The target is Spr, a probable endopeptidase from Enterobacteriaceae, and the sequence used here may cover just one domain of it. The site combines a helical stretch, several strands and their neighboring loops.

Target sequence: MPAGKACVTASAAAPRKGIDCSAFVQRTFREQFGLELPRSTSEQQDSGKSISRSQLRTGDLVLFRAGSTGRHVGIYIGNDQFVHASTSSGVTISSMNEPYWKKRYNEARRVLSRS

Starting design, a helical minibinder of 92 residues: MSEGIEELEKILEGLSDDETLKLFKIFFEVLQNNPSAETIEELIEEFIKKLRKTLPGIDEEKLQRILSDPETLEYLIGLMIRANVKIEQKKQ

In silico complex, binder last:
């Protein structure tokens, strides 16, 4: 596991640090875009349309095979980086090019229909 | 809307588009340079330190106080995301 990068979610070991990755995504899209996304990562994975890695743009959801449930979601913010909730750091930014995340990349979803 | 979020929005409303982009760039750099961020306070301190050099007219004390609230900090992250969406649309 890379030092300083979140690889595990959904732990109650640290209060307030265990912000659920999909809860962060849901809250962000509600607050910033007025868009109600489903609560769970698995439902968010089925939202919007499938986007290839090469077509990513800011605001796309990026999904990884990580965490205790095998699913982890973040929000792409350009330059191969994404923002997400982690149990060790709360909300943070990570690179899709770091070996840990690169190996675990699954797919991307575009939920913002109006640009 | 929480009081912290309202105060944050007022601070940002006082900035030009260029100043706002600089603020988000600095915040982005701070998040990237703290891959093992241990506390919210560490992130805020580094952010304020860098912001002072670039936007010295900003109310640092108020900003540090309101960003210590996790809800307000998450909102700022959301604003950063929205700003980046807007920037990408202009490039298209």
């Amino acid at each position: 596991m890379p030092a300083g990068k979140a690889c595990v979610t959904a732990s109650a070991a640290a209060p307030r640090k265990g912000i659920d990755c999909s809860a962060f995504v849901q809250r962000t899209f509600r607050e910033q875009f007025g868009l109600e996304l489903p609560r769970s990562t698995s439902e968010q994975q089925d939202s919007g349309k499938s986007i290839s890695r090469s077509q990513l743009r800011t605001g796309d959801l990026v999904l990884f095979r990580a965490g205790s449930t095998g699913r982890h979601v973040g929000i792409y913010i350009g330059n191969d980086q994404f923002v997400h909730a982690s149990t060790s750091s709360g909300v943070t930014i990570s690179s899709m090019n770091e070996p840990y995340w690169k190996k675990r990349y699954n797919e991307a979803r575009r939920v913002l229909s109006r640009s | 809307m929480s009081e912290g979020i309202e105060e944050l929005e007022k601070i940002l409303e006082g900035l030009s588009d260029d100043e706002t982009l600089k603020l988000f760039k600095i915040f982005f750099e701070v998040l990237q340079n703290n891959p093992s961020a241990e506390t919210i306070e560490e992130l805020i301190e580094e952010f304020i330190k860098k912001l002072r050099k670039t936007l010295p007219g900003i109310d640092e004390e108020k900003l540090q106080r309101i960003l210590s609230d996790p809800e307000t900090l998450e909102y700022l992250i959301g604003l950063m995301i929205r700003a980046n969406v807007k920037i990408e649309q202009k490039k298209q």

Every structure and outcome below comes from prediction, and none has been measured. Each mutant is compared with the baseline, the best design so far, and its edits are kept only if it becomes the new baseline. Edited residues always belong to the binder, and the residues they touch belong to the target.

The first mutant has leucine in place of both Pro35 and Arg82, and glutamine in place of Glu88. Loop residue Pro35 has no steady contact, while in helix 5 Arg82 rests on target Phe33, and Glu88 touches Arg57 and hydrogen-bonds to Thr58. The combination is predicted to be strongly deleterious. No reliable bound arrangement emerges, so there are no new contacts to explain it.

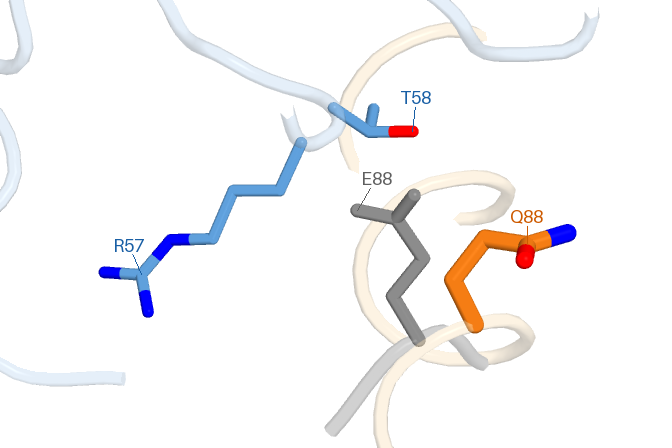
Glutamine in place of Glu88, laid onto the earlier pose beside target Arg57 and Thr58, with the old side chain gray, the new one orange and target residues blue. Dashes in these pictures mark polar contacts in a single prediction; the discussion ignores those that don't recur across predictions.

Next come arginine in place of Ala37, a loop residue with no regular partner, and isoleucine in place of Tyr75, which lies against target Glu31 and makes a backbone hydrogen bond with target Gln32. By the model, this mutant is far less likely to bind. Its placement is again uncertain. A β-branched residue may suit helix 5 poorly here, though either edit could be responsible.

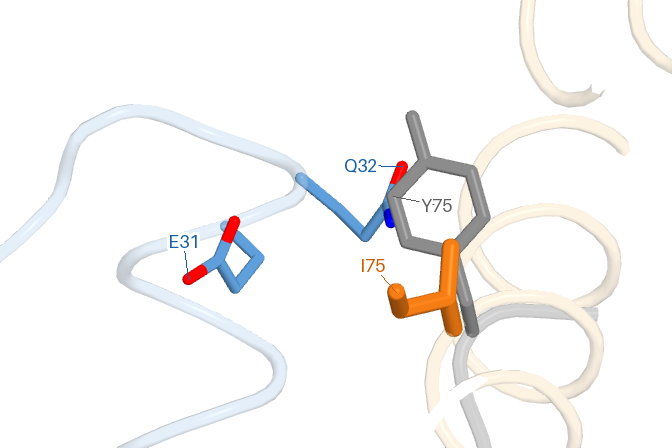
Isoleucine in place of Tyr75, with target Glu31 and Gln32.

Lysine in place of Arg82, which sits on target Phe33, is paired with tryptophan in place of Asn84, which touches Thr58. The pair is predicted to be neutral. Lys82 keeps the Phe33 contact and adds target Gln32, while Trp84 stays on Thr58. Lysine preserves arginine's charge and long aliphatic stem, which may be why little changes.

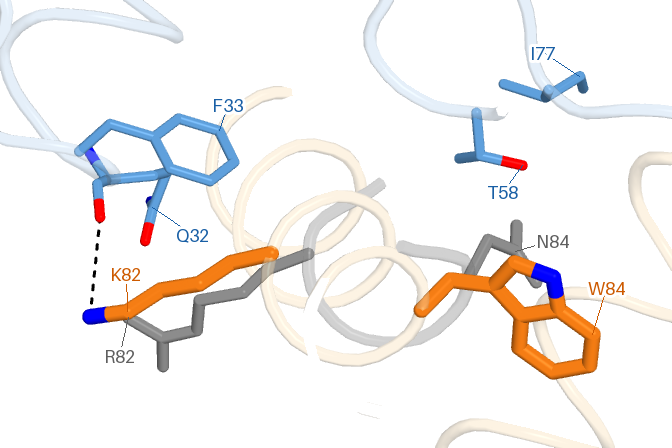
Lysine in place of Arg82 and tryptophan in place of Asn84, with target Gln32, Phe33 and Thr58.

Another mutant puts glutamate in place of both Ala37, still without a partner, and Gln89, which touches target Ser115 from helix 5. This is predicted to boost binding, and it becomes the baseline. The binder shifts, with Glu37 meeting target Lys5 and Glu89 grazing Arg114. Helix 5 gains packing on target Phe24, Val83 and Ile77 while giving up some on Thr58. Acids near basic residues may help, as may the new seating.

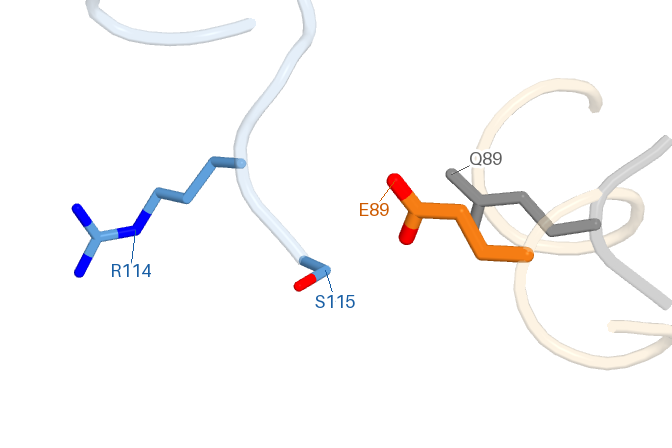
Glutamate in place of Gln89, with target Arg114 and Ser115.

Now take leucine in place of Ile5, away from the interface in helix 1, and methionine in place of Ile40, which only brushes target Val91 and Thr92 from helix 3. The mutant is predicted to bind more tightly and takes over as baseline. Leu5 makes no steady contact, but Met40 lies along Val91, Thr92 and Ile93. Its longer, flexible side chain plausibly reaches a strand that isoleucine hardly can.

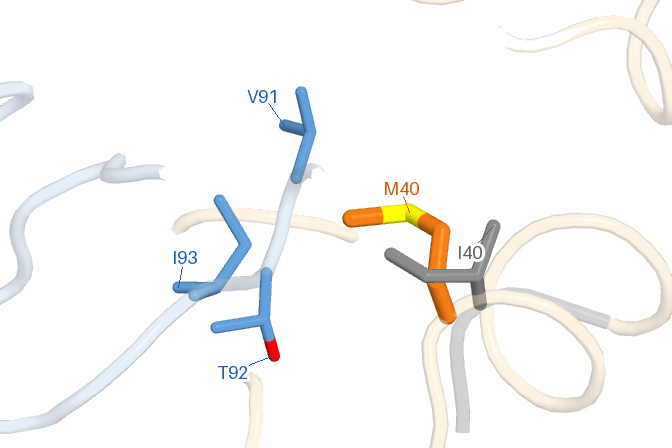
Methionine in place of Ile40, with target Val91, Thr92 and Ile93.

Histidine in place of Gln32 comes with isoleucine in place of Asn34 and tryptophan in place of Val85. In helix 2, binder Gln32 hydrogen-bonds to the backbone of target Ile77 and touches Asn79. Asn34 grazes Gln81 and Ile93, and Val85 sits against Phe33, Thr58 and Leu112. Together the edits are predicted to diminish binding sharply. His32 turns to target Gln81, Ile34 touches nothing steadily, and Trp85 keeps valine's partners. The binder shifts and Met40 loses Thr92 and Ile93, perhaps because the bulky indole pushes it out of register.

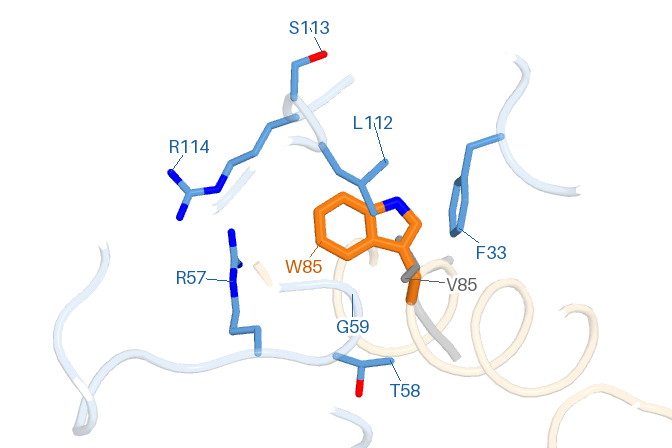
Tryptophan in place of Val85, with target residues including Phe33, Thr58 and Leu112.

The next edits are proline in place of Thr39, a loop residue off the interface, and phenylalanine in place of Leu79, which leans on target Gln32 from helix 5. Predicted binding is much weaker. Phe79 only skims its partner, and binder Gln32 loses its bond to the target backbone. The ring may fit poorly, or proline may distort the approach to helix 3.

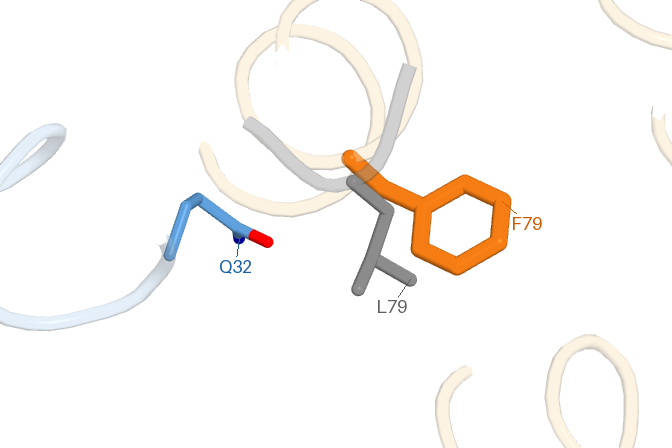
Phenylalanine in place of Leu79, with target Gln32.

Proline in place of Thr39 appears again, now with threonine in place of binder Ile77, which packs against target Val83 from helix 5. The model makes this mutant far less likely to bind. Thr77 still touches Val83 and Pro39 has no partner, so the contacts say little. A hydroxyl on a greasy patch could be costly, but the proline is also a suspect.

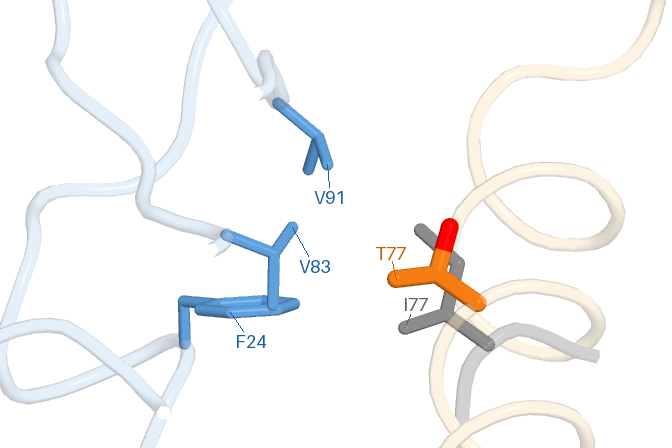
Threonine in place of binder Ile77, with target Phe24, Val83 and Val91.

A further mutant has methionine in place of Leu31, lysine in place of Gln32 and phenylalanine in place of Leu79. Leu31 rests on target Ile93 from helix 2, binder Gln32 bonds to the target Ile77 backbone, and Leu79 meets target Gln32. The set is predicted to be highly deleterious. Met31 holds on to Ile93, but Lys32 merely grazes Gln81 and Phe79 has little contact. Losing the backbone bond with nothing to replace it probably contributes.

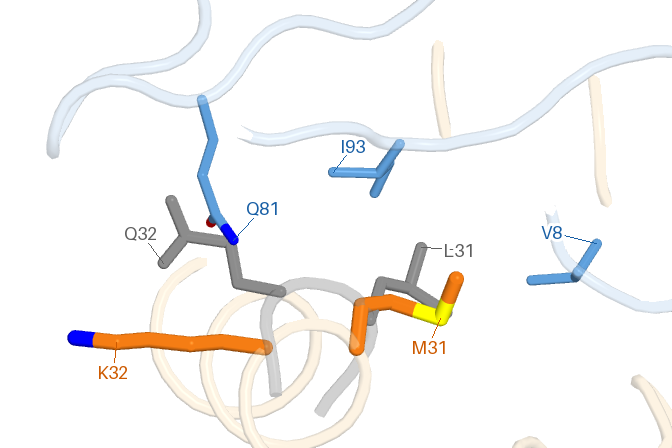
Methionine in place of Leu31 and lysine in place of Gln32, with the old binder laid onto the new pose near target Gln81 and Ile93.

Then come lysine in place of Glu38, glutamate in place of Pro70 and isoleucine in place of Glu74. The first two old residues have no steady partners, while Glu74, in helix 5, covers target Ile19, Phe24 and Val91 and forms a salt bridge with Arg27. These edits are predicted to be beneficial, giving a new baseline. Lys38 stays clear, Glu70 reaches Val91, and Ile74 keeps the nonpolar contacts without the salt bridge. That patch likely prefers a hydrocarbon to a carboxylate, and removing proline may also steady the helix.

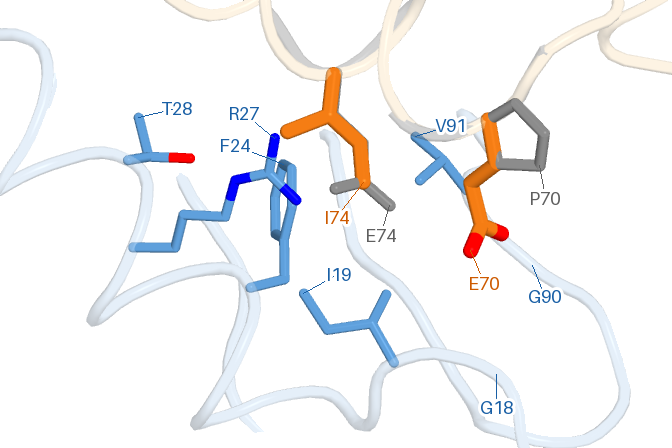
Isoleucine in place of Glu74 and glutamate in place of Pro70, with target Ile19, Phe24, Arg27 and Val91.

Phenylalanine in place of Leu79 is now combined with glutamine in place of Asn84. The old residues lightly touch target Gln32 and Thr58, respectively. A large drop in binding is predicted. Gln84 packs on Thr58 and Phe79 adds nothing, while binder Gln32 loses its hydrogen bonds and Met40 leaves Val91. Phe79 has now appeared in several failing mutants, which casts suspicion on it, though it is never tested alone.

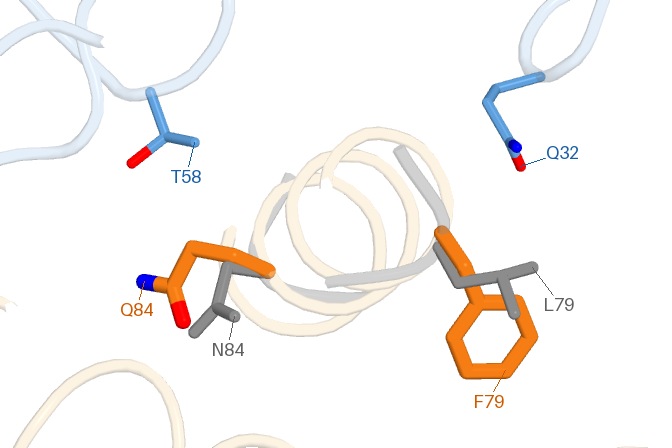
Glutamine in place of Asn84 and phenylalanine in place of Leu79, with target Gln32 and Thr58.

In the next mutant, serine in place of binder Gly78 accompanies isoleucine in place of Leu79. Both old residues skim target Gln32 from helix 5, and Gly78 also skims Thr28. It is predicted to bind more weakly. Ser78 packs on both and hydrogen-bonds to target Gln32, and Ile79 packs there too, yet Glu70 loses Val91. The added contacts do not explain the result, although extra bulk could hold the helix off the surface.

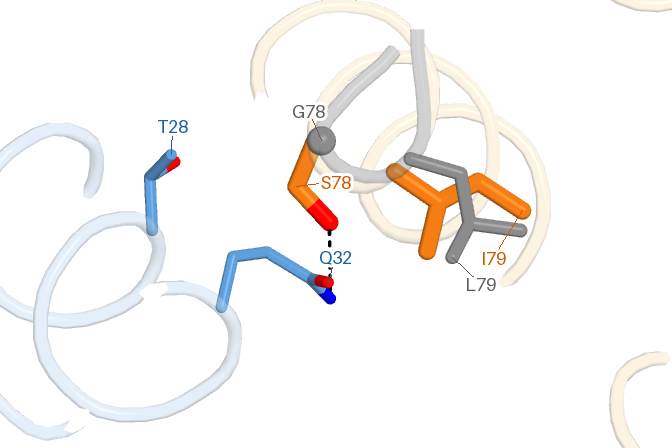
Serine in place of binder Gly78 and isoleucine in place of Leu79, with target Thr28 and Gln32.

Methionine in place of Leu31, which contacts target Ile93, is tried with tyrosine in place of Glu70, which contacts Val91. This is predicted to diminish binding. Met31 retains Ile93, whereas Tyr70 leaves Val91 and only brushes Ile19. The ring seems to find no useful seat, but methionine may share the blame.

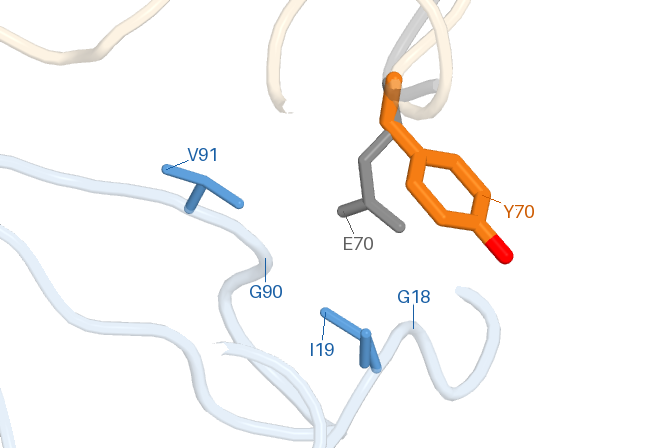
Tyrosine in place of Glu70, with target Ile19 and Val91.

Consider arginine in place of Gln32 with phenylalanine in place of Leu43. Binder Gln32 has hydrogen bonds involving target Ile77 and Asn79, and Leu43 packs on Ile93 from helix 3. The mutant is much less likely to bind, by the model. Arg32 touches Asn79 without either bond, and Phe43 has no steady contact. Both side chains may be too large for their places.

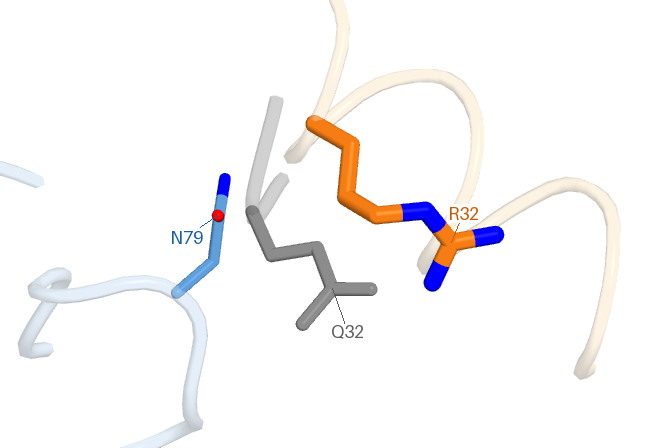
Arginine in place of Gln32, with the old binder laid onto the new pose near target Asn79.

The following mutant carries tyrosine in place of Pro35, leucine in place of Met40 and glutamate in place of Gln92. Pro35 now touches target Gln81, Met40 spans Val91 to Ile93, and binder Gln92 is free. The predicted effect is strongly deleterious. In a shifted pose, Tyr35 finds Ile93 and Ser94 and Glu92 pairs with Arg57 and Arg114, but Leu40 hardly reaches Val91 and Leu43 loses Ile93. The new salt bridges apparently cannot make up for the lost packing.

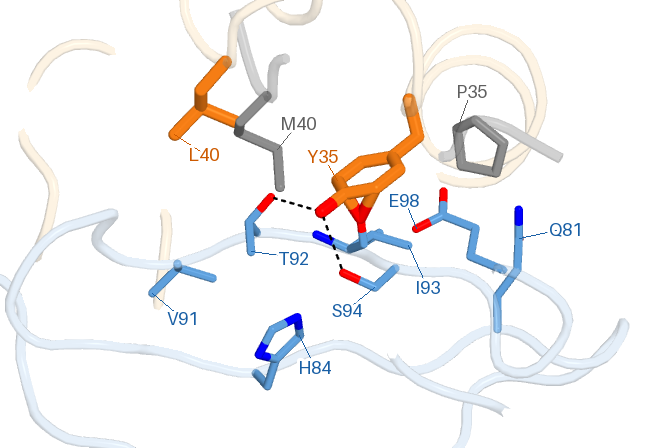
Tyrosine in place of Pro35 and leucine in place of Met40, with target Gln81, Val91, Ile93 and Ser94.

Glutamate in place of Leu79 goes with phenylalanine in place of Ile81. Leu79 grazes target Gln32, and Ile81 nestles among target Phe33, Ile75 and Ile77 from helix 5. Binding is predicted to weaken greatly. The model settles on no dependable pose. A ring might overfill that hydrophobic spot, though the new charge could also matter.

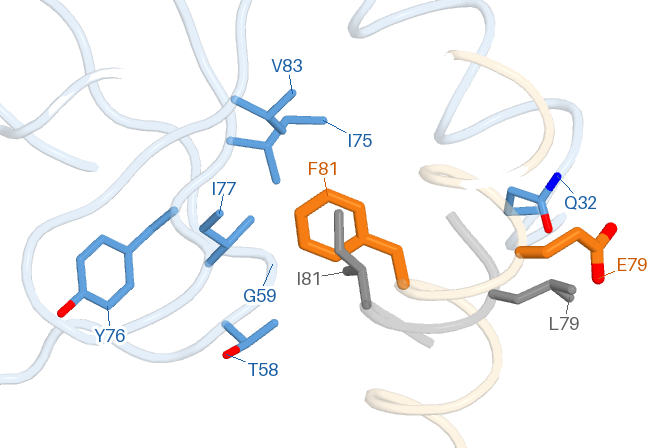
Phenylalanine in place of Ile81 and glutamate in place of Leu79, with target Gln32, Ile75 and Ile77.

Lysine in place of Ser36, a loop residue without a partner, joins isoleucine in place of Met40, which lies along target Val91 to Ile93. The pair is predicted to diminish binding greatly. Neither new residue makes a steady contact, and Glu70 loses Val91. As with leucine, a shorter, branched side chain at position 40 seems unable to reach the strand.

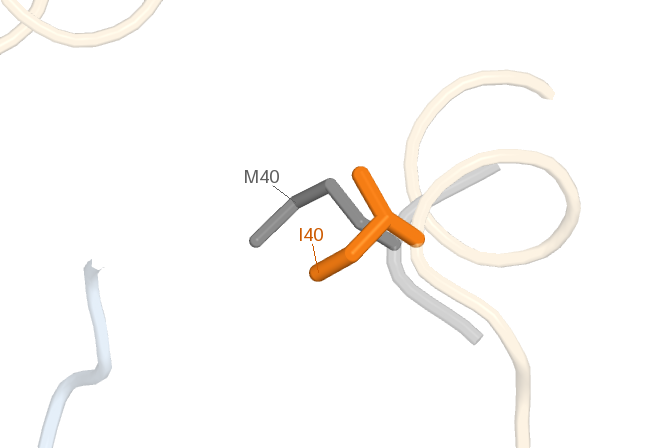
Isoleucine in place of Met40, with the old binder laid onto the new pose and no target residue close enough to draw.

Within helix 2, histidine in place of Phe28 is paired with valine in place of Gln32. Phe28 packs on target Ile77, and binder Gln32 has its hydrogen bonds to target Ile77 and Asn79. This mutant is predicted to bind more tightly and becomes the baseline. His28 takes over the bond to the target Ile77 backbone, while Val32 packs on target Ile77, Gly78 and Asn79 and keeps the backbone bond with Asn79. The positions appear to trade jobs, which could explain why glutamine is dispensable here when its earlier replacements fare badly.

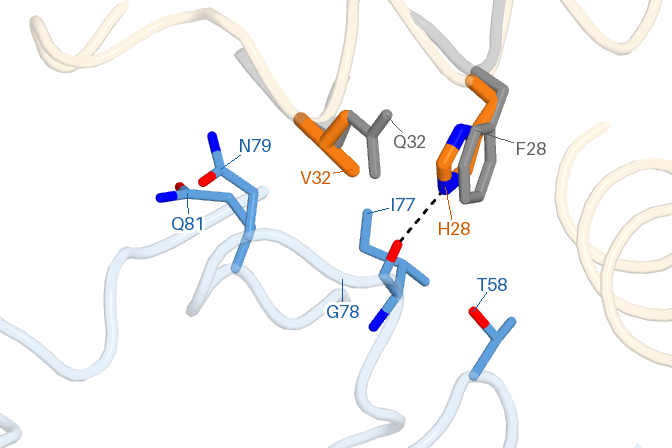
Valine in place of Gln32 and histidine in place of Phe28, with target Ile77, Gly78 and Asn79.

Another combination is asparagine in place of Leu31, glutamine in place of Glu71 and tyrosine in place of Ile74. Leu31 covers target Ile77 and Ile93, Glu71 forms a salt bridge with Arg27, and Ile74 contacts Ile19, Phe24, Arg27 and Val91. It is predicted to be highly deleterious. Asn31 keeps only Ile93, Gln71 barely meets Arg27, and Tyr74 swaps Ile19 and Val91 for Thr28. The binder shifts and His28 loses its bond, so several lost anchors probably add up.

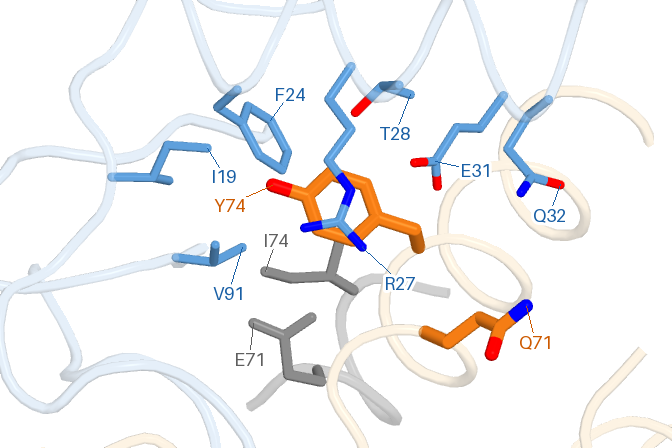
Tyrosine in place of Ile74 and glutamine in place of Glu71, with target Ile19, Phe24, Arg27 and Val91.

The best design overall is the baseline that introduces His28 and Val32. It also carries Leu5, Glu37, Lys38, Met40, Glu70, Ile74 and Glu89, has a confidently modelled interface, and is predicted to bind far more tightly than the start.

Final sequence: MSEGLEELEKILEGLSDDETLKLFKIFHEVLVNNPSEKTMEELIEEFIKKLRKTLPGIDEEKLQRILSDEETLIYLIGLMIRANVKIEEKKQ

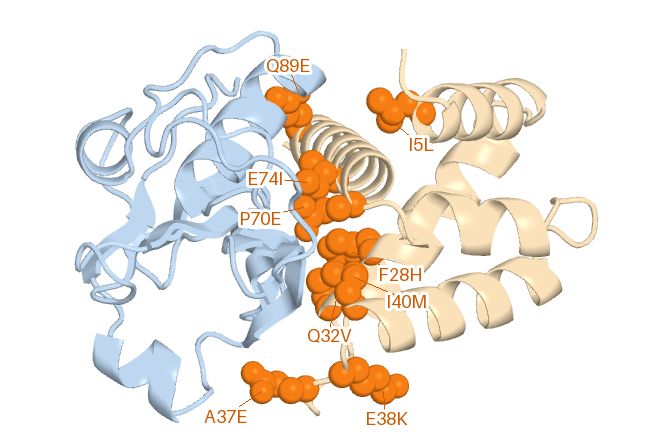
The whole final complex, with the target pale blue, the binder pale orange and side chains that differ from the start as orange spheres.

Since the edits come in groups, the lessons for single positions are inferences. The predictions favor aliphatic side chains along helix 5: binder Ile74 on target Ile19, Phe24 and Val91, binder Ile77 on target Val83, and binder Ile81 and Val85 around target Phe33. The target strand from Val91 to Ile93 is best served by methionine's reach at binder position 40, with leucines at 31 and 43.

For polar contacts, the predictions favor a hydrogen-bond donor facing the target Ile77 backbone, supplied by binder His28 with compact Val32 alongside. The best design also places Glu71 against target Arg27, and Glu88 against target Thr58 and Arg114.

The predictions argue against aromatic rings at binder positions 43, 74, 79, 81 and 85, long basic residues at 32, branched residues at 40, proline at 39, and polar replacements at 31 or 77. Above all, they disfavor gaining a peripheral hydrogen bond or salt bridge at the cost of the central hydrophobic packing.